Engineer: What is the target, and what do we start from?

Analyst: It is a putative acetyltransferase from Symbiobacterium, possibly just one domain, paired with an 86-residue minibinder.

Engineer: Here is the target sequence: MVEVRFWRLNDLPWLLHMAAVTDWEIMNPTDRAVARPEVVQANAHRNLLATLASPGGTAFVADDGGRPVGFLLIGIRPDDRTGEWQGYMADIYLLPEYRGKGIAKRLHEAGEWYLRQLGIRRITNWVHATNPLGQKASQARGFRVWGVMMEKLLTG

And here is the starting binder: MAKLDKEEKKALEKAMKTVYDINHDGKYKGDEYWDIIAMEAFVIIRYLLIERLGFSEEDAQELKDNSKNEDNLKKFFKRIRKEYFK

The predicted pose of the binder on its target:
Amino acid sequence: MVEVRFWRLNDLPWLLHMAAVTDWEIMNPTDRAVARPEVVQANAHRNLLATLASPGGTAFVADDGGRPVGFLLIGIRPDDRTGEWQGYMADIYLLPEYRGKGIAKRLHEAGEWYLRQLGIRRITNWVHATNPLGQKASQARGFRVWGVMMEKLLTG
Amino acid sequence: MAKLDKEEKKALEKAMKTVYDINHDGKYKGDEYWDIIAMEAFVIIRYLLIERLGFSEEDAQELKDNSKNEDNLKKFFKRIRKEYFK
Repeated sequence: MVEVRFWRLNDLPWLLHMAAVTDWEIMNPTDRAVARPEVVQANAHRNLLATLASPGGTAFVADDGGRPVGFLLIGIRPDDRTGEWQGYMADIYLLPEYRGKGIAKRLHEAGEWYLRQLGIRRITNWVHATNPLGQKASQARGFRVWGVMMEKLLTG
Repeated sequence: MAKLDKEEKKALEKAMKTVYDINHDGKYKGDEYWDIIAMEAFVIIRYLLIERLGFSEEDAQELKDNSKNEDNLKKFFKRIRKEYFK
């Protein structure tokens, strides 16, 4: 019933919309305190488009009878220090009624298959410290903490 | 052999015009909103060239490399129109 497939051109309006929805839903408190909706939307659109416009960039769509219900955005980029080409899973989203049904696992498996076809041996993702469910889901898929990004708010 | 259908040809033509107009008309330069619109047009053109017309990544990269040079961009789009819009 639900199929996982490569994105198609007519998915693009849906993907642009859902990238913005995703960014709003996962925003940490520090970012939310200064967030402006139009800026968040523009940044989400830019990130999605830049990823899809890059060599190796793609998306998988979970499709229920012709209706997109989820996606996984995938990019390829060099490590900032070593230059090693690695994959990153930039966004993943499922509509709430499609969660808990193994669809996210199928999206991840499609992304891993794709990256293996390109010879990629390492995948990274980003999970905010305030998203313990996302951390647990990543660990269940075999991710482990590779590093931490830390913040310090400057006062006065 | 995949060919563009009617709607895909329309989308490609519109996207090519959008890239050309934004890069040619100076009143759009420096505006981040129009940069995003141009990025979307690039994604559309790139998708149709690679996924529907069988271009390599190298051929599709030619579009990006020429996007800021008006004459090269015109030459690129004229070739696409000649080859695929007969």

Where do they meet?

Analyst: The binder's second helix lies across a largely hydrophobic patch. The target contributes Trp7, Arg8 and Leu9, a helical stretch from Ala42 to Ala53, and the following loop, including Ser54 and Pro55. All structures and binding effects here are model predictions, and experiments might show something different.

Engineer: Binder Tyr47 rests against target Trp7, Arg8 and Leu9. What does Tyr47→Arg do?

Analyst: It scores below the starting sequence, which remains the parent. Arginine keeps only the Trp7 contact, and binder Glu57 loses target Pro55. A flexible, charged chain probably covers this patch less well than a ring, especially beside the target's positive Arg8.

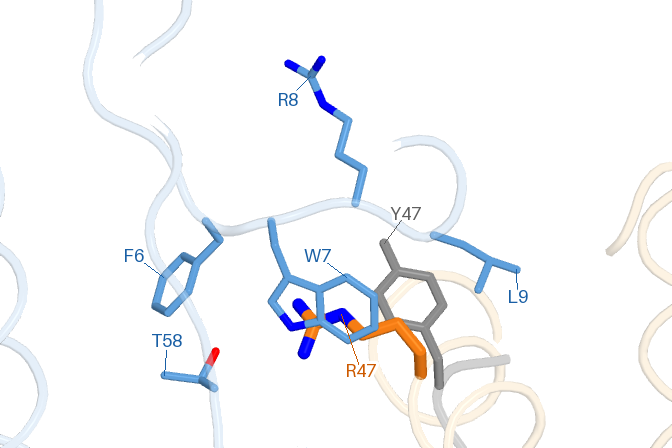
Tyr47→Arg near target Trp7, Arg8 and Leu9, with the old side chain gray, the new one orange and target residues blue. The close-ups each come from a single predicted structure, whose polar contacts are dashed; the description keeps to bonds found in a majority of the models.

Engineer: Binder Tyr33, in a loop, has no lasting contact with the target. How about Tyr33→Asn?

Analyst: That is a predicted gain, and this design becomes the parent sequence. Asn33 hydrogen-bonds to target Arg46, binder Asp35 gains packing and a salt bridge with that arginine, and binder Ile36 reaches target His45. The small amide seems to help this region settle around the arginine.

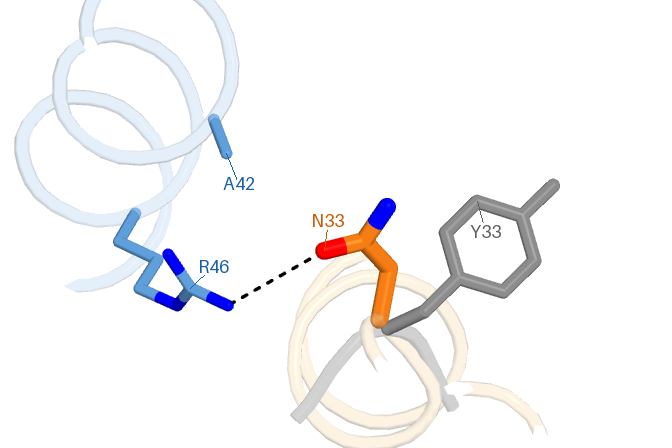
Tyr33→Asn with target Ala42 and Arg46.

Engineer: What about Ile44→Leu, where the isoleucine touches target Leu9?

Analyst: Predicted affinity is lower, so Ile44 stays. Leucine still touches Leu9, so the contacts don't explain the loss. The difference in branching may affect the fit.

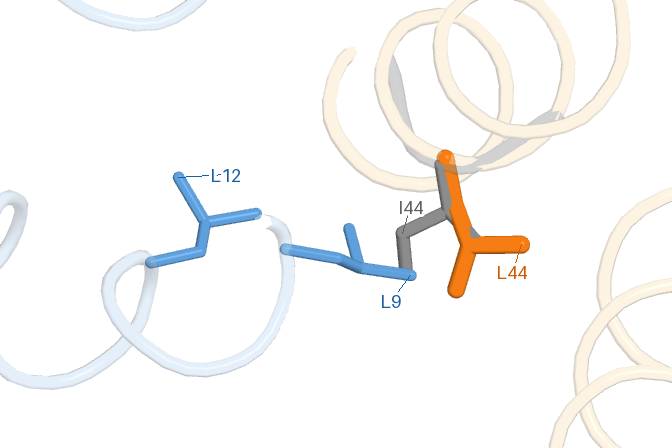
Ile44→Leu with target Leu9 and Leu12.

Engineer: Ile36 lies against target Ala42, His45 and Arg46, and Val43 against target Leu49, Leu52 and Ala53. What happens with Ile36→Gln and Val43→Phe?

Analyst: The pair gives a large predicted loss and is dropped. The binder can no longer be placed reliably. Glutamine may weaken hydrophobic packing, or phenylalanine may crowd the valine's space, but their effects can't be separated.

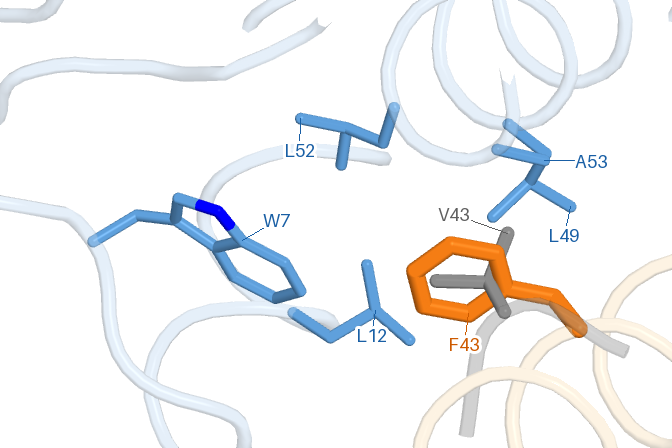
Val43→Phe with target Trp7, Leu49, Leu52 and Ala53.

Engineer: And Asp35→Asn with Ile36→Tyr? Asp35 makes the salt bridge to target Arg46, which Ile36 also touches.

Analyst: This scores far below the parent sequence. Asn35 only grazes the arginine, Tyr36 lies against target His45 and Leu49, and binder Asn33 loses its hydrogen bond. Removing the charge and adding bulk could each disrupt the hold on target Arg46.

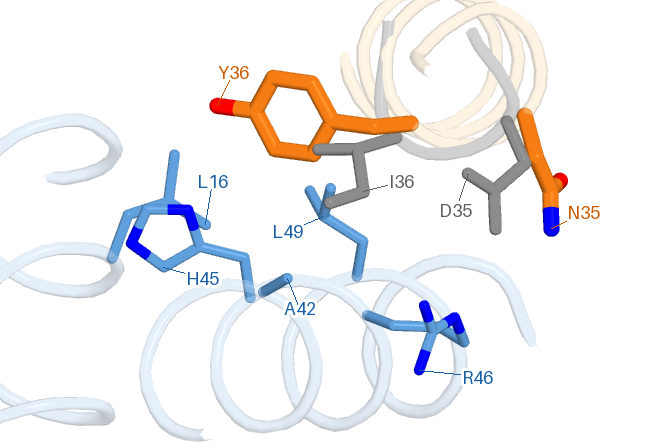
Asp35→Asn and Ile36→Tyr with target Ala42, His45, Arg46 and Leu49.

Engineer: The binder's own Arg46 touches target Ala53 and hydrogen-bonds to the backbone of Leu52, Ala53 and Ser54. Tyr47 covers target Trp7, Arg8 and Leu9. What do Arg46→Lys and Tyr47→Trp do?

Analyst: Together they are predicted to be helpful, and both enter the parent sequence. Lys46 keeps the backbone bonds, while Trp47 keeps the packing and adds a hydrogen bond to the backbone of target Trp7. Binder Phe42 now touches target Ala53, and binder Gln61 bonds to that alanine's backbone and meets Pro55. Lysine's positive tip plausibly suits the free carbonyls at a helix end, and tryptophan offers a broad ring with a hydrogen-bond donor. Neither can be credited alone.

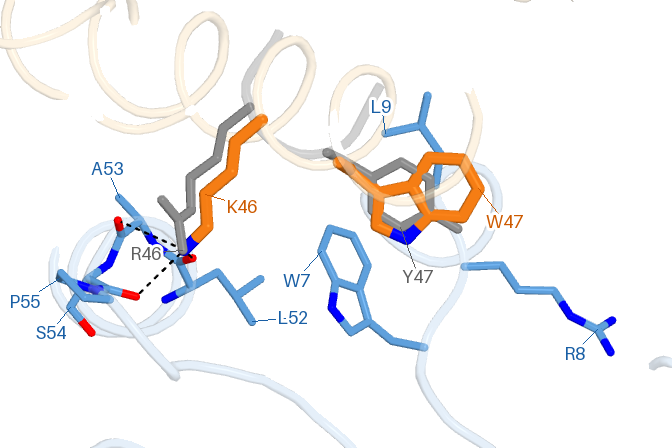
Arg46→Lys and Tyr47→Trp with target Trp7, Arg8, Leu9 and Leu52 through Pro55.

Engineer: Met39 sits against target Arg46, Leu49 and Ala50, and Gln61 has those contacts with Ala53 and Pro55. How do Met39→Leu and Gln61→Asn fare?

Analyst: They are predicted to be harmless, with no clear gain, so the parent stays. Leu39 keeps Leu49 and Ala50, while Asn61 hardly reaches its partners. Binder Asn33 loses its bond to target Arg46, Ile36 loses target His45, and Lys46 loses its bond to target Leu52. A new bond from binder Glu57 to the backbone of target Gly56 may compensate, though the contacts don't fully explain the tolerance.

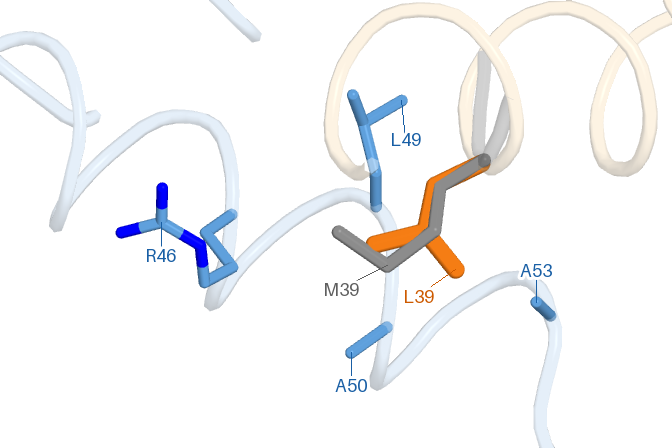
Met39→Leu with target Arg46, Leu49, Ala50 and Ala53.

Engineer: What about Ile36→Glu with Phe42→Tyr? The old residues touch target Ala42, His45 and Arg46, and target Ala53, respectively.

Analyst: Predicted affinity is much lower, and neither is kept. Glu36 hydrogen-bonds to target His45, but Tyr42 finds no stable partner. Binder Asn33 and Met39 lose target Arg46, and Gln61 loses its backbone bond. The new polar contact apparently cannot make up for what is lost.

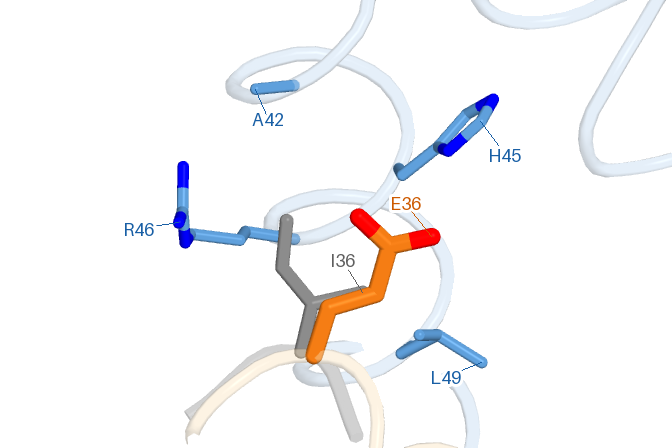
Ile36→Glu with target Ala42, His45, Arg46 and Leu49.

Engineer: Asp65, in the binder's third helix, has no persistent target contact. What does Asp65→Glu change?

Analyst: It scores about level with the parent, which is retained. Glutamate makes no lasting contact either, as expected for a similar residue away from the interface.

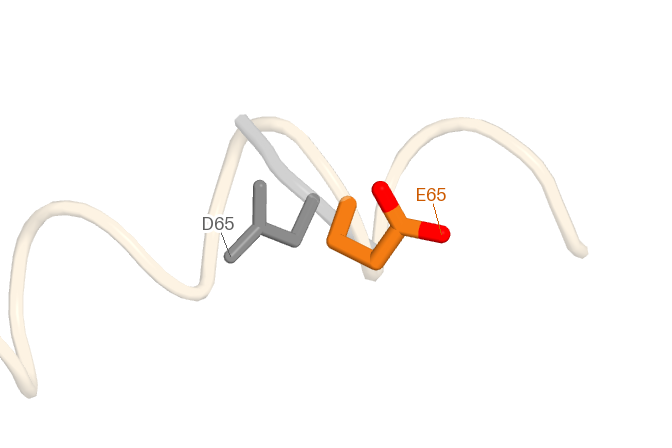
Asp65→Glu, with no target residue near enough to draw.

Engineer: Asn33 hydrogen-bonds to target Arg46, and Glu40 leans on target Leu49. What about Asn33→Glu plus Glu40→Asp?

Analyst: That is predicted to be very harmful, with no dependable binding pose, so both are discarded. Glutamate might look attractive beside an arginine, but its length may not fit, and aspartate has less carbon chain to lay against leucine. Either could be responsible.

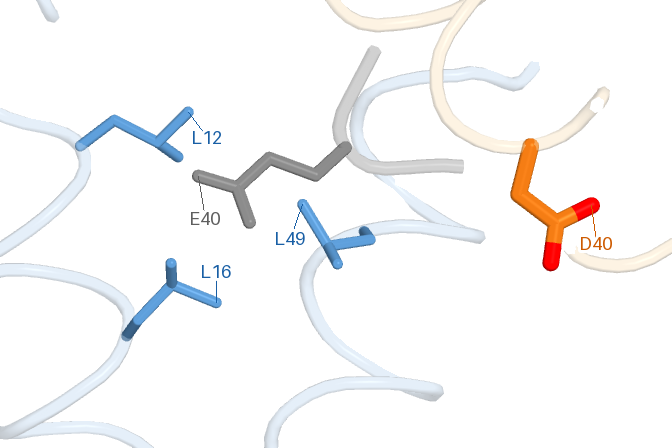
Glu40→Asp, overlaid on the parent's pose, with target Leu12, Leu16 and Leu49.

Engineer: And Glu51→Asn? Glu51 makes no regular contact with the target.

Analyst: Predicted affinity is essentially unchanged, and the parent stands. Asn51 also stays clear of the target, so the charge here seems to matter little.

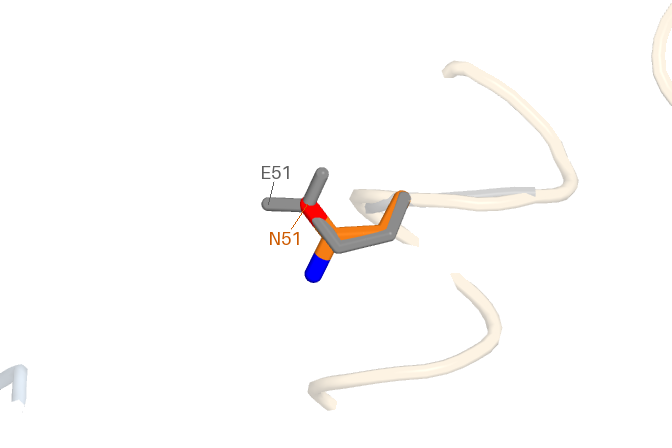
Glu51→Asn, with no target residue within drawing range.

Engineer: Phe42 touches target Ala53, and Glu57 touches target Pro55. How does Phe42→Tyr do with Glu57→Ser?

Analyst: It is a predicted loss, so both original residues stay. Neither replacement holds a contact, and binder Gln61 lets go of Ala53 and Pro55. Serine may be too short to reach the proline, or tyrosine's hydroxyl may be awkward near the alanine.

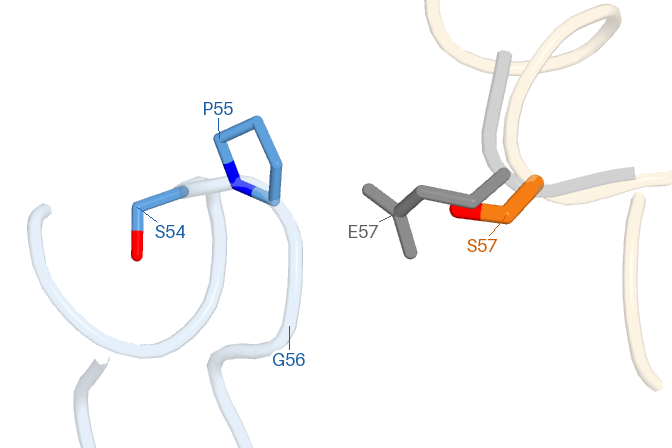
Glu57→Ser with target Ser54, Pro55 and Gly56.

Engineer: Glu32 hydrogen-bonds to target Arg46 through its own backbone. What happens with Glu32→Leu?

Analyst: The design scores below the parent and is set aside. Leu32 scarcely meets the arginine. Binder Gln61 loses target Ala53 and Pro55, although Lys46 gains packing on Ala53. Even a backbone bond can depend on the side chain, perhaps here through loop shape or attraction to the arginine.

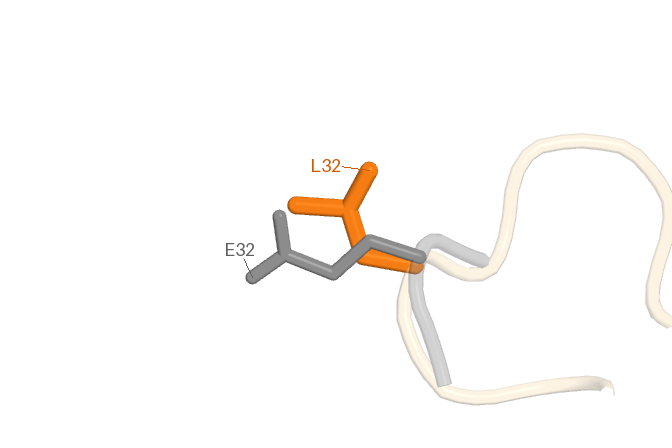
Glu32→Leu, with no target residue close enough to show.

Engineer: Trp47 covers target Trp7, Arg8 and Leu9 and bonds to the Trp7 backbone, while Glu57 rests on target Pro55. What about Trp47→Met and Glu57→Met?

Analyst: The predicted loss is large, and the parent is unchanged. Met47 keeps the packing partners but cannot donate the hydrogen bond, and Met57 touches target Gly56 instead. Binder Lys46 and Gln61 lose their bonds to target Ala53, and Gln61 also leaves Pro55. Losing the ring may matter, but so may the change at position 57.

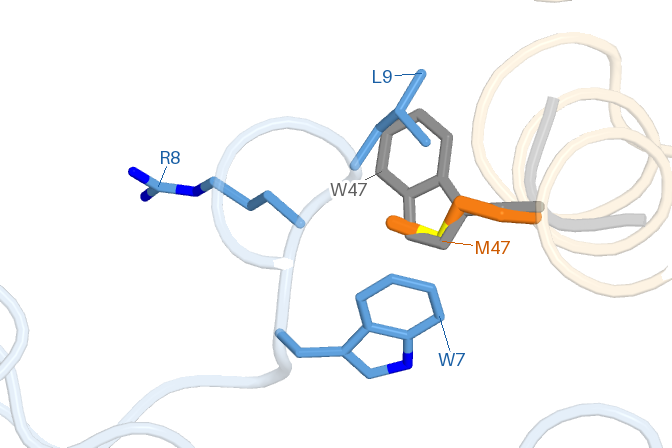
Trp47→Met with target Trp7, Arg8 and Leu9.

Engineer: Asn33 bonds to target Arg46, and Lys46 to the backbone of target Leu52, Ala53 and Ser54. What do Asn33→Tyr and Lys46→Tyr give?

Analyst: They score far below the parent and are dropped, and the binder's position becomes uncertain. Restoring Tyr33 undoes an earlier predicted gain, and a neutral ring at binder position 46 probably cannot engage the carbonyls as lysine or arginine does.

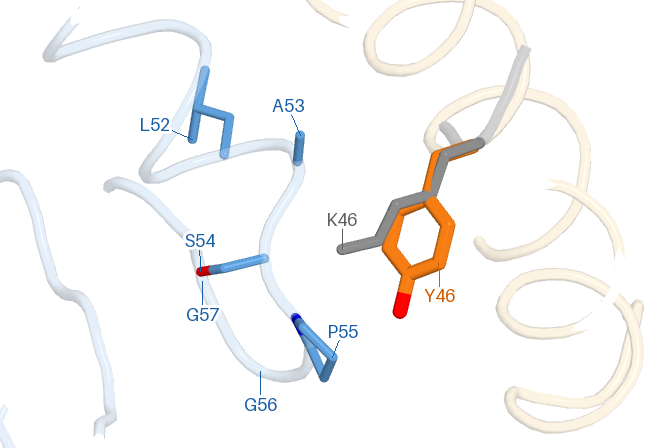
Lys46→Tyr, overlaid on the parent's pose, with target Leu52 through Gly57.

Engineer: How about Lys46→Ile with Glu57→Asp, given lysine's backbone bonds and glutamate's contact with target Pro55?

Analyst: Predicted affinity falls sharply, so neither is adopted. Ile46 touches target Ala53 without hydrogen bonding, and Asp57 only brushes target Gly56. Binder Phe42 and Gln61 lose their contacts. Binder Lys64 picks up a bond to the Ala53 backbone, but that seems insufficient. The missing donor and the shorter acid may both contribute.

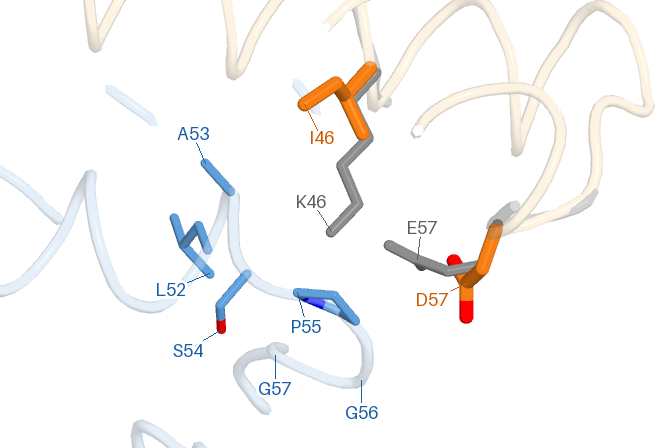
Lys46→Ile and Glu57→Asp with target Leu52 through Gly57.

Engineer: Which design comes out best overall?

Analyst: The one carrying Tyr33→Asn, Arg46→Lys and Tyr47→Trp. It scores far above the start, and its interface is predicted with confidence.

Its sequence is: MAKLDKEEKKALEKAMKTVYDINHDGKYKGDENWDIIAMEAFVIIKWLLIERLGFSEEDAQELKDNSKNEDNLKKFFKRIRKEYFK

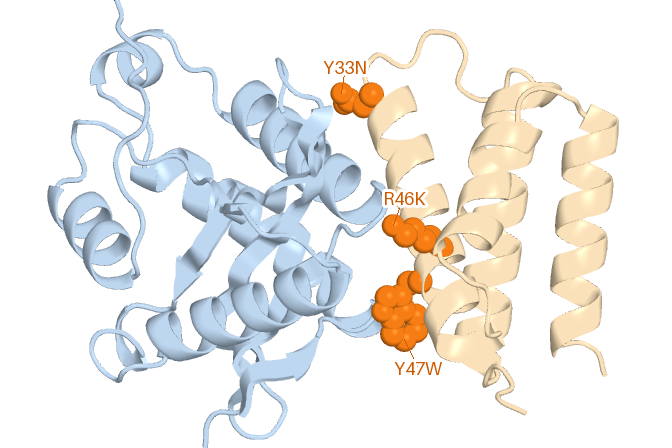
The whole final complex, with the target pale blue, the binder pale orange and side chains that differ from the start as orange spheres.

Engineer: So what does this target want from a binder?

Analyst: The predictions favor a hydrophobic helix face with polar anchors at its ends. Binder Ile36, Met39, Phe42, Val43, Ile44 and Leu48 supply nonpolar packing, helped by the stalk of Glu40. Binder Glu32, Asn33 and Asp35 surround target Arg46 with hydrogen-bond acceptors and negative charge. Binder position 46 appears to need a long, positive donor for the backbone of target Leu52 to Ser54, and position 47 an aromatic ring over target Trp7 to Leu9. Lysine and tryptophan are the best pairing tried there. Binder Glu57 and Gln61 reach target Pro55, though a design with Leu39 and Asn61 is tolerated, as are the swaps at 51 and 65.

The predictions disfavor Leu32, Tyr33, Leu44 and Arg47 in the binder. They also argue against polar or bulky residues at 36, a ring at 43, Tyr42, uncharged residues at 35 or 46, Glu33, Asp40, Met47 and replacing Glu57, though that evidence comes only from paired mutations.